# Side-chain changes in a minibinder against Hymenobacter shikimate kinase

Target sequence: MVNETRVYLIGMPGAGKTTLGRALATCLEMPFRDLDEEIVAQEKRSIPDIFAAEGQDYFREVEAAVLRIVAANQPRMVLATGGGTPCFHQNMDFLLATGTPLYLAVSVPELVQRLRLSLSRRPLLTDIPDEKALTAHISETLALRQQFYDRAPLRCEGTCTVEAMWRLLHMYYTTC

Starting binder sequence: MKNMTPEEFYEYAQKDEHKEKFKKLAKEYEEEFKDEEEYSQEDIFEIILIVMSLMPDEFEEKLN

Modelled complex:
Amino acid sequence: MVNETRVYLIGMPGAGKTTLGRALATCLEMPFRDLDEEIVAQEKRSIPDIFAAEGQDYFREVEAAVLRIVAANQPRMVLATGGGTPCFHQNMDFLLATGTPLYLAVSVPELVQRLRLSLSRRPLLTDIPDEKALTAHISETLALRQQFYDRAPLRCEGTCTVEAMWRLLHMYYTTC
Amino acid sequence: MKNMTPEEFYEYAQKDEHKEKFKKLAKEYEEEFKDEEEYSQEDIFEIILIVMSLMPDEFEEKLN
């Protein structure tokens, strides 16, 4: 039963991991967890504070440890992960061994459009970075991460909905 | 000022002379995304680095 396992949402920033994950958890009647919130609870400081004070290597070590703790304590959940989570410390192997990663495969143009719209709503940003520069960075980052995301047994492309994710999960658990 | 990659900007911002101002600036930008549901805190920090690295003149002054 899909309701008796862990579903891990993975994908680039802006793919909808938290919003769609919360809605999916409600639909499946499972707890929703956010890996970043679990990290903050353990470290007692925000993710930007951790990066600024300790650096990326430390953050990734804490992330890997907290991921394993959360999974050990939550046999059933929908877990939203960070964009980089699958890419470090054999975390993708762990996600595959302990649950079902579901990749929210949003195109680069759509990711850039979402980011530009989000930035335009922020009063502290008087200018929005050049669209071509944003596209280049996001494309480059995705290229580095794609090998990890592609290992997910399930992917939802384009306009992903809770119904689409639900159908993918049910087909996966009934046909396998 | 010359554009930096996000990684180059991050290393520049981590220098002892910039670190406290960088932490304050990152926190201000995090507060701007407080109601944002589409981006996790890790994702927001990644976005902040991208934005700062693409507008280095504005943020170099804020860090100094």

The site on shikimate kinase included the target loops G11 to G16 and T81 to G84, a helical surface around P48 and A52, and a stretch from R114 to R145. The 64-residue binder met it with three helices and the loop joining the second to the third.

All structures were computed, and every effect described reflects a calculated assessment of the modelled interface, not a measurement. Each variant was made from and compared with the current lead, initially the starting design.

## E to F at position 32, D to Y at position 43, I to Q at position 50

Predicted binding was weaker with these three changes. Binder D43 had formed a salt bridge with target K17 and a hydrogen bond to the G83 backbone, and tyrosine lost both. Binder F32 kept its backbone bond to target R122, while Q50 exchanged packing on target H137 for a hydrogen bond to T141. The lost charge pair was a plausible cause, though it was not isolated.

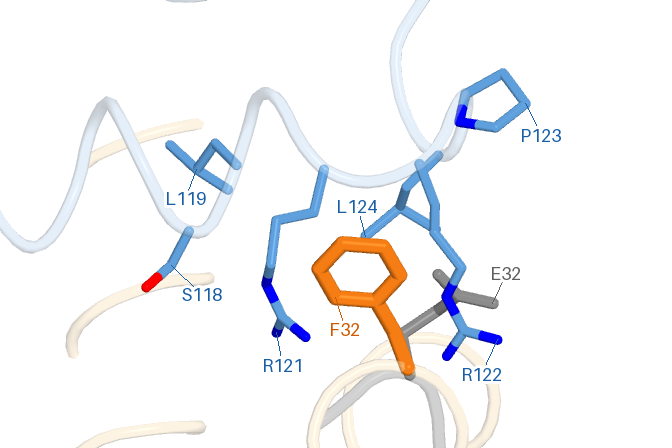
E to F at position 32 near target R122 and L124, with the old side chain gray, the new one orange and target residues blue. Each close-up shows one of several predicted models, with close polar atoms joined by dashes; the discussion ignores those that don't recur across predictions.

## F to S at position 22, E to Q at position 38, E to D at position 46

This variant was disfavored by the calculation. Serine lost the contact between binder F22 and target A52, and the shorter acid at position 46 gave up a salt bridge with target R145. Either loss could have mattered. Binder position 38 only grazed the target before and after.

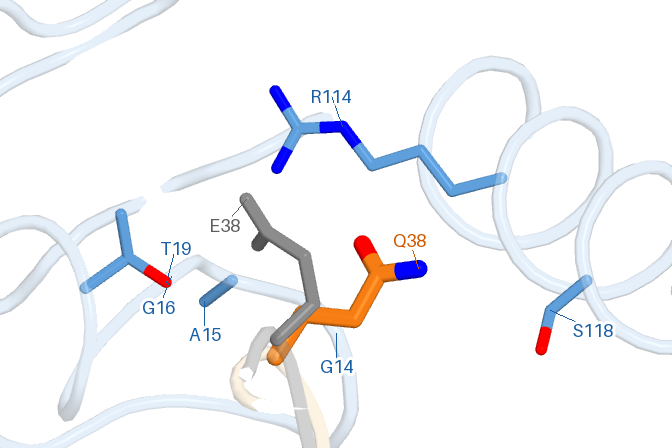
E to Q at position 38, beside target G14, G16, T19 and R114.

## Y to K at position 39

Lysine here made a poorer predicted binder. Binder Y39 had rested against target P13, G14 and L115 and hydrogen-bonded to the L115 backbone, whereas lysine made only glancing contacts. A broad ring probably suited this largely nonpolar surface better than a flexible, charged chain.

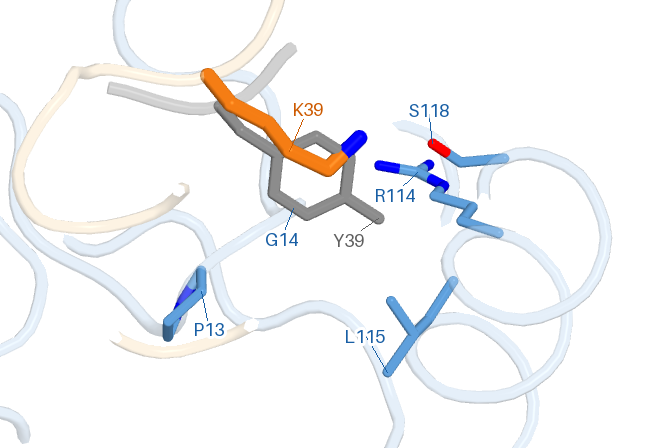
Y to K at position 39, with target P13, G14 and L115.

## K to I at position 23

Isoleucine left predicted binding about the same and was not kept. It retained the lysine's contact with target A52 and added A53, but the extra nonpolar contact brought no evident benefit.

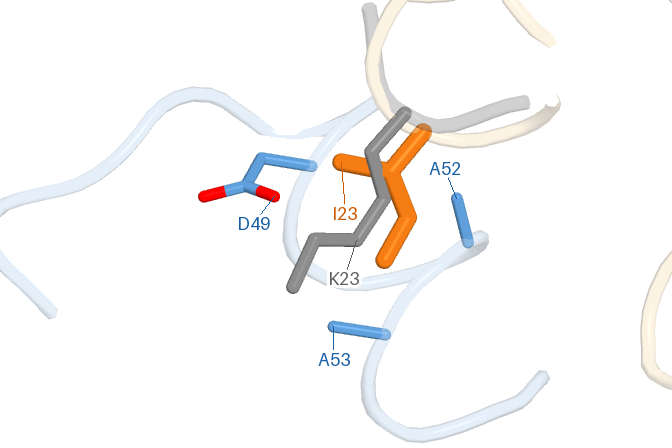
K to I at position 23, near target D49, A52 and A53.

## Q to K at position 41

The calculation was indifferent to this lysine, so the current lead stood. Binder Q41 had contacted target I47 and hydrogen-bonded to its backbone. Lysine lay against target E37 and V40 instead, while keeping the backbone bond to target D36. The glutamine's side-chain contacts therefore appeared replaceable.

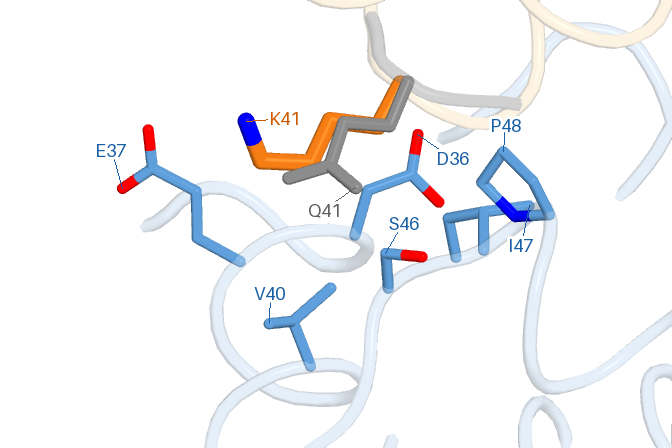
Q to K at position 41, with target D36, E37, V40 and I47.

## E to L at position 32, E to D at position 36, D to E at position 43

Predicted binding was essentially unchanged, and none of the three was retained. The main polar contacts all survived. Binder L32 kept the backbone bond to target R122, binder D36 still paired with target R121 and R122, and binder E43 reached target K17 and G83 as aspartate had.

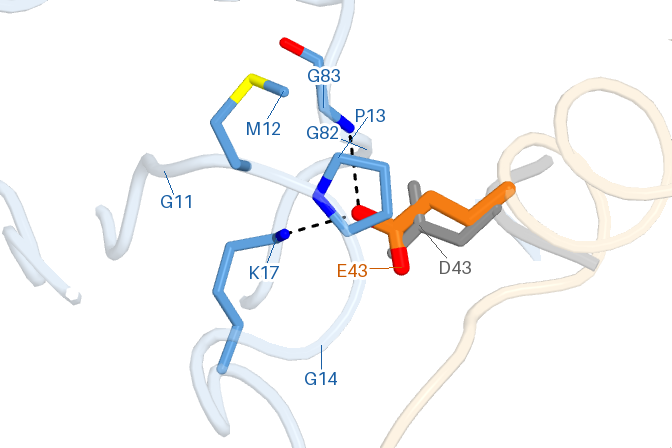
D to E at position 43, near target P13, K17 and G83.

## Q to Y at position 41, I to Y at position 47

The double tyrosine variant was predicted to bind worse. Binder position 41 lost its hydrogen bond to target I47. Binder Y47 kept contact with target L115 and added P13 and I138, but binder K19 and F22 lost their hold on target A53 and A52. The added bulk may have shifted how the binder sat.

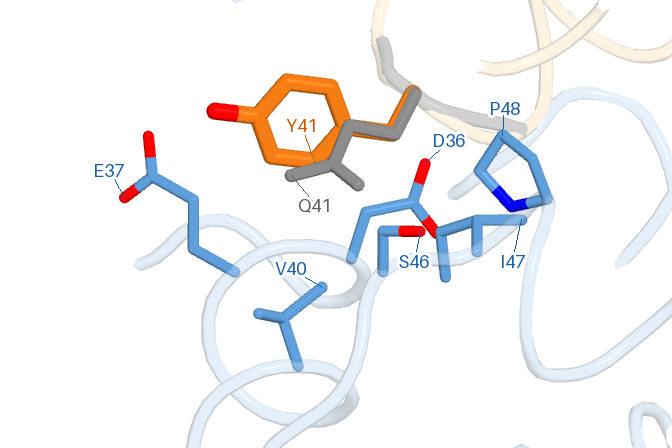
Q to Y at position 41, beside target D36, V40 and I47.

## A to V at position 26, D to E at position 43

Predicted binding was much stronger, and this variant became the current lead. In the second helix, binder A26 had scarcely reached target P48, whereas valine packed against both P48 and A52. Binder E43 kept the aspartate's contacts with target P13, K17 and G83. Binder E28, E32 and F33 also gained contacts along target L124 and L125.

Valine plausibly filled a small nonpolar gap, especially as E43 had brought no gain in an earlier combination. Neither change was tested alone, however, so the credit belonged to the pair.

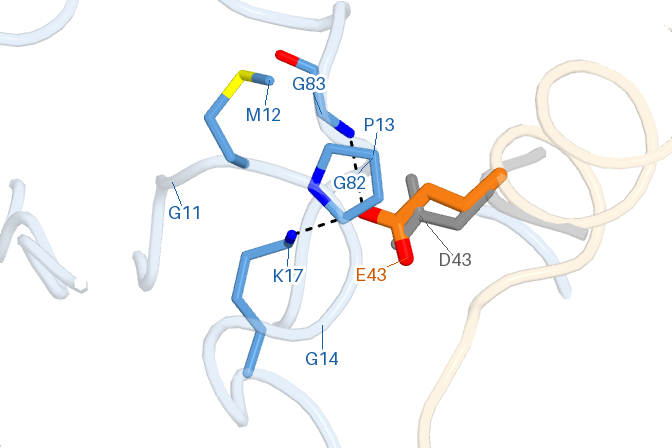
D to E at position 43, with target P13, K17, G82 and G83.

## E to R at position 42

Reversing this charge weakened predicted binding. Binder E42, early in the third helix, had formed a salt bridge with target R60 and a hydrogen bond to the G84 backbone, despite lying near the target acids D36 and E63. Arginine paired with target D36 but lost both of those bonds and placed a positive charge beside R60. Satisfying target R60 and G84 seemed to matter more than relieving repulsion from the acids.

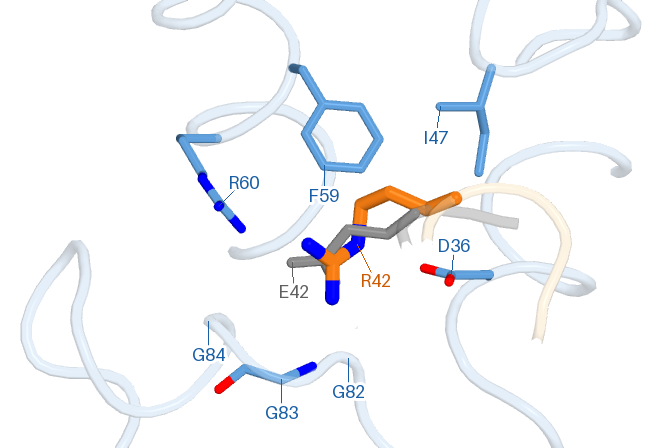
E to R at position 42, among target D36, F59, R60 and G84.

## K to Q at position 27

Glutamine made no appreciable difference to predicted binding and was not adopted. It hydrogen-bonded to target D49, which the lysine only brushed in the current lead. Such a bond may gain little over the bonds to water that it replaces.

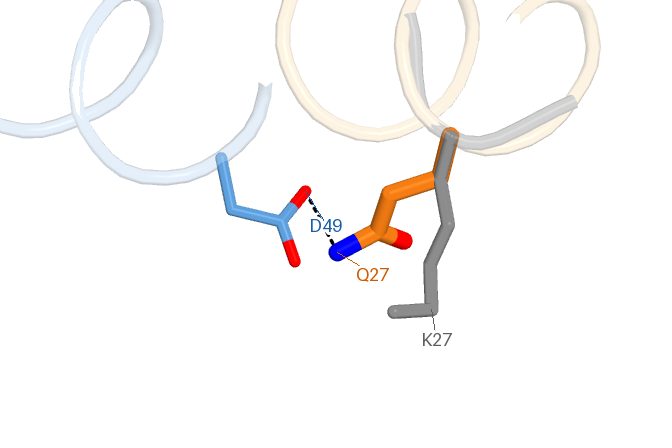
K to Q at position 27, beside target D49.

## Y to K at position 29, E to D at position 42

The calculation disfavored this pair. Binder Y29 had covered target L124 and L125, while lysine held only L124, adding a bond to its backbone. Binder D42 kept the salt bridge with target R60 but lost contact with F51, G82 and G84. This suggested that reach mattered as well as charge, although either change could have been responsible.

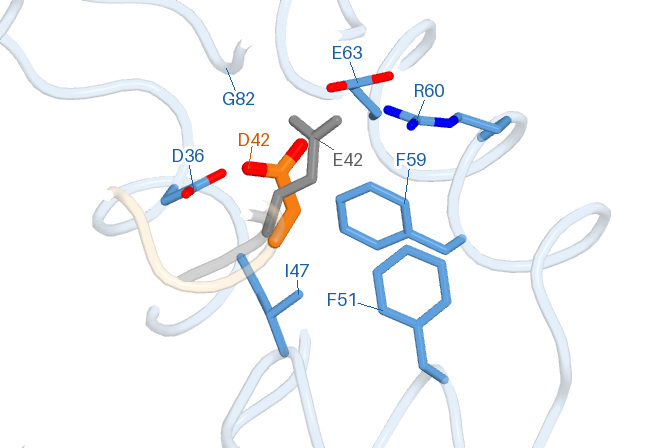
E to D at position 42, with target F51, F59, R60 and G82.

## Q to G at position 41

The glycine variant was predicted to bind better and became the current lead. Removing the side chain gave up contacts with target S46, I47 and P48 and left only the backbone bond to target D36. Nearby, binder E38 gained hydrogen bonds with target T18. Glycine's small size or backbone freedom may have let the adjoining binder loop settle more closely.

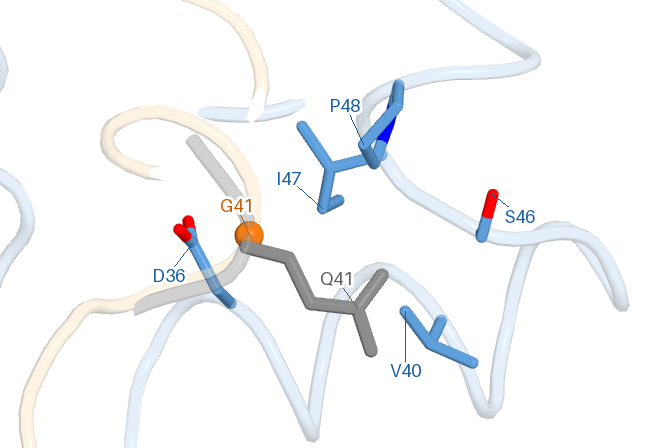
Q to G at position 41, near target D36, S46, I47 and P48.

## V to I at position 51

Predicted binding held level with isoleucine, so valine stayed. Both side chains lay against target L119 and L125, and the extra carbon found no new partner.

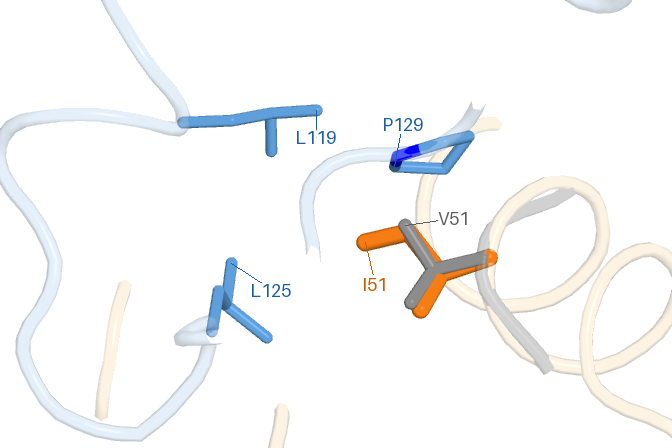
V to I at position 51, with target L119, L125 and P129.

## V to L at position 26, E to D at position 43

These changes produced a much poorer predicted binder. Leucine touched target P48 but lost the valine's contact with A52, while aspartate kept the same partners as glutamate. The contacts that binder E28, E32 and F33 had gained with target L124 and L125 disappeared. Side-chain size at one or both positions probably governed the seating of the second helix.

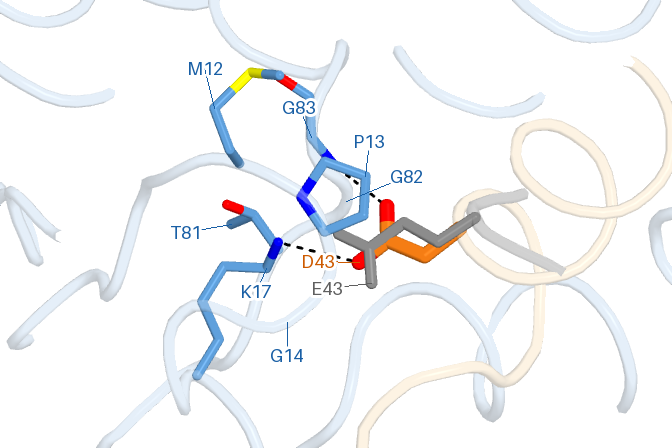
E to D at position 43, beside target P13, K17 and G83.

## K to R at position 23, V to I at position 51

This variant was neither favored nor disfavored by the calculation, and the current lead remained. Binder R23 added a salt bridge with target D49 while staying on A52 and A53. Binder I51 kept target L125 and exchanged L119 for P129. The new charge pair gave no net advantage in this combination.

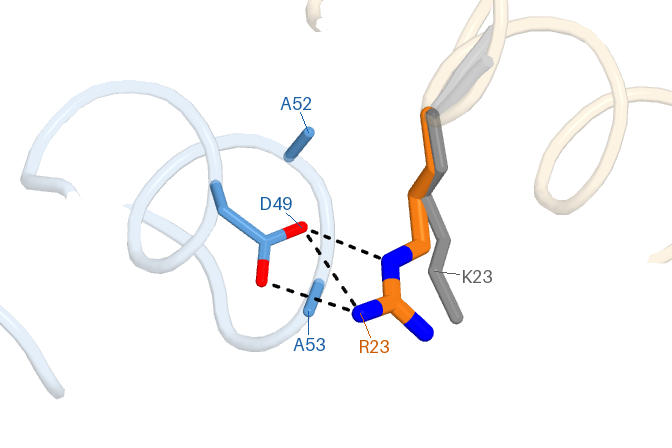
K to R at position 23, near target D49, A52 and A53.

## E to W at position 42, I to G at position 50

Predicted binding was far weaker. Tryptophan lay against target I47, F51, F59 and R60, but lacked the glutamate's salt bridge to R60 and hydrogen bond to G84. Glycine also removed most of the contact between binder I50 and target H137, so both changes may have contributed.

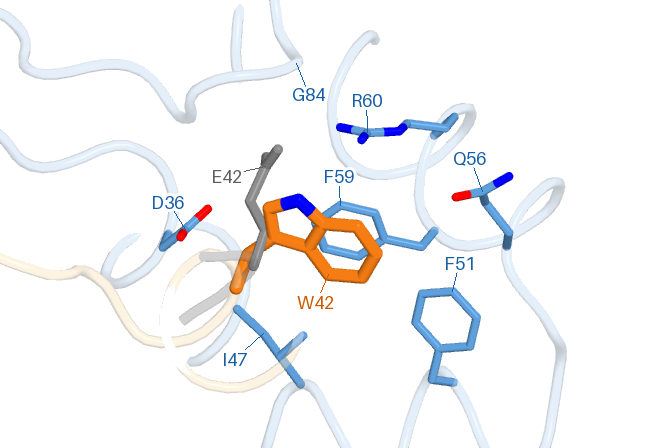
E to W at position 42, among target I47, F51, F59 and R60.

## E to W at position 42, F to Y at position 45

The calculation strongly disfavored this combination too. Binder Y45 preserved the phenylalanine's contacts with target P48 and F51 and added target I47, while binder W42 again lacked the bonds to target R60 and G84. As the change common to both large losses, tryptophan was the likelier cause, though it was never tested alone.

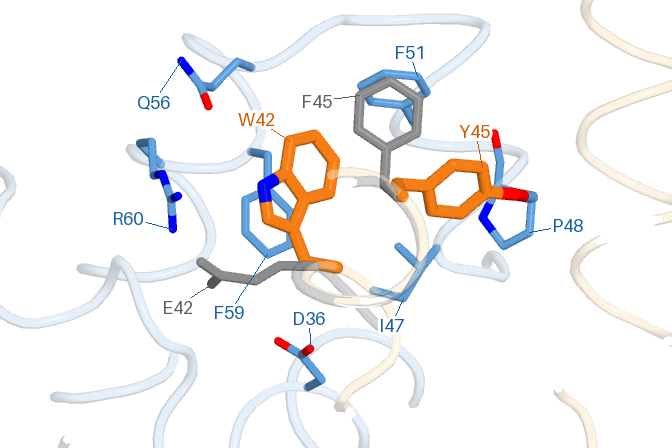
E to W at position 42 and F to Y at position 45, with target P48, F51, F59 and R60.

## Q to M at position 14, K to R at position 23, S to G at position 40

Together these gave a better predicted binder, and all three were carried forward. Binder M14 packed against target A52, where glutamine had made only marginal contacts nearby. Binder R23 again paired with target D49, though close to the like-charged R45. Glycine gave up the serine's hydrogen bond to target D36, while binder E42 gained packing on target R60 and a bond to the G83 backbone. A more pliable loop may have helped that glutamate settle, but the separate contributions were unresolved.

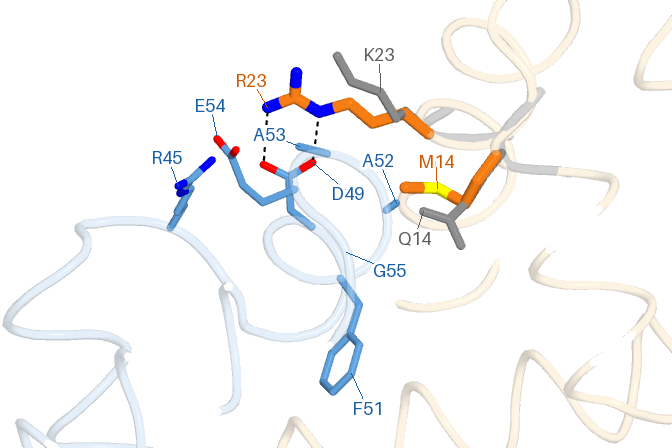
K to R at position 23 and Q to M at position 14, near target R45, D49 and A52.

## The final design

The last variant was the best overall, with much stronger predicted binding than the start. It carried the new binder residues M14, R23, V26, G40, G41 and E43.

Final binder sequence: MKNMTPEEFYEYAMKDEHKEKFRKLVKEYEEEFKDEEEYGGEEIFEIILIVMSLMPDEFEEKLN

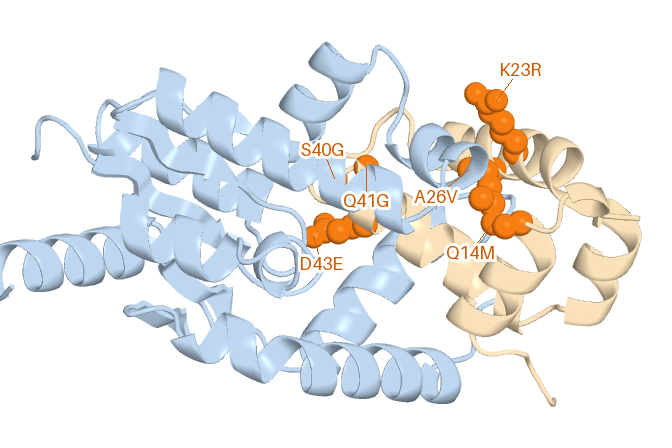
The whole final complex, with the target pale blue, the binder pale orange and side chains that differ from the start as orange spheres.

## What this target wants from a binder

The predictions favored two glutamates early in the binder's third helix: E42, reaching target R60 and the backbone of G83 and G84, and E43, paired with target K17. Just before them, the preferred arrangement was an aromatic Y39 against target P13 and L115, followed by glycines. Glycine helped on its own at position 41, and was supported only in combination at position 40.

Around this center, the favored design covered target P48 and A52 with the binder's nonpolar M14, F22, V26 and F45. The largest gain came from compact V26 together with E43. The binder also retained Y29 on target L124 and L125, E46 paired with target R145, and I50 on target H137, although these positions were varied only alongside others.

The clearest changes to avoid were lysine at position 39 and arginine at position 42. The calculation also disfavored combinations that put tryptophan or aspartate at 42, tyrosine at 43, tyrosines at 41 and 47, or leucine at 26 with aspartate at 43. Added contacts at positions 23 and 27 did little by themselves, as did a larger side chain at 51.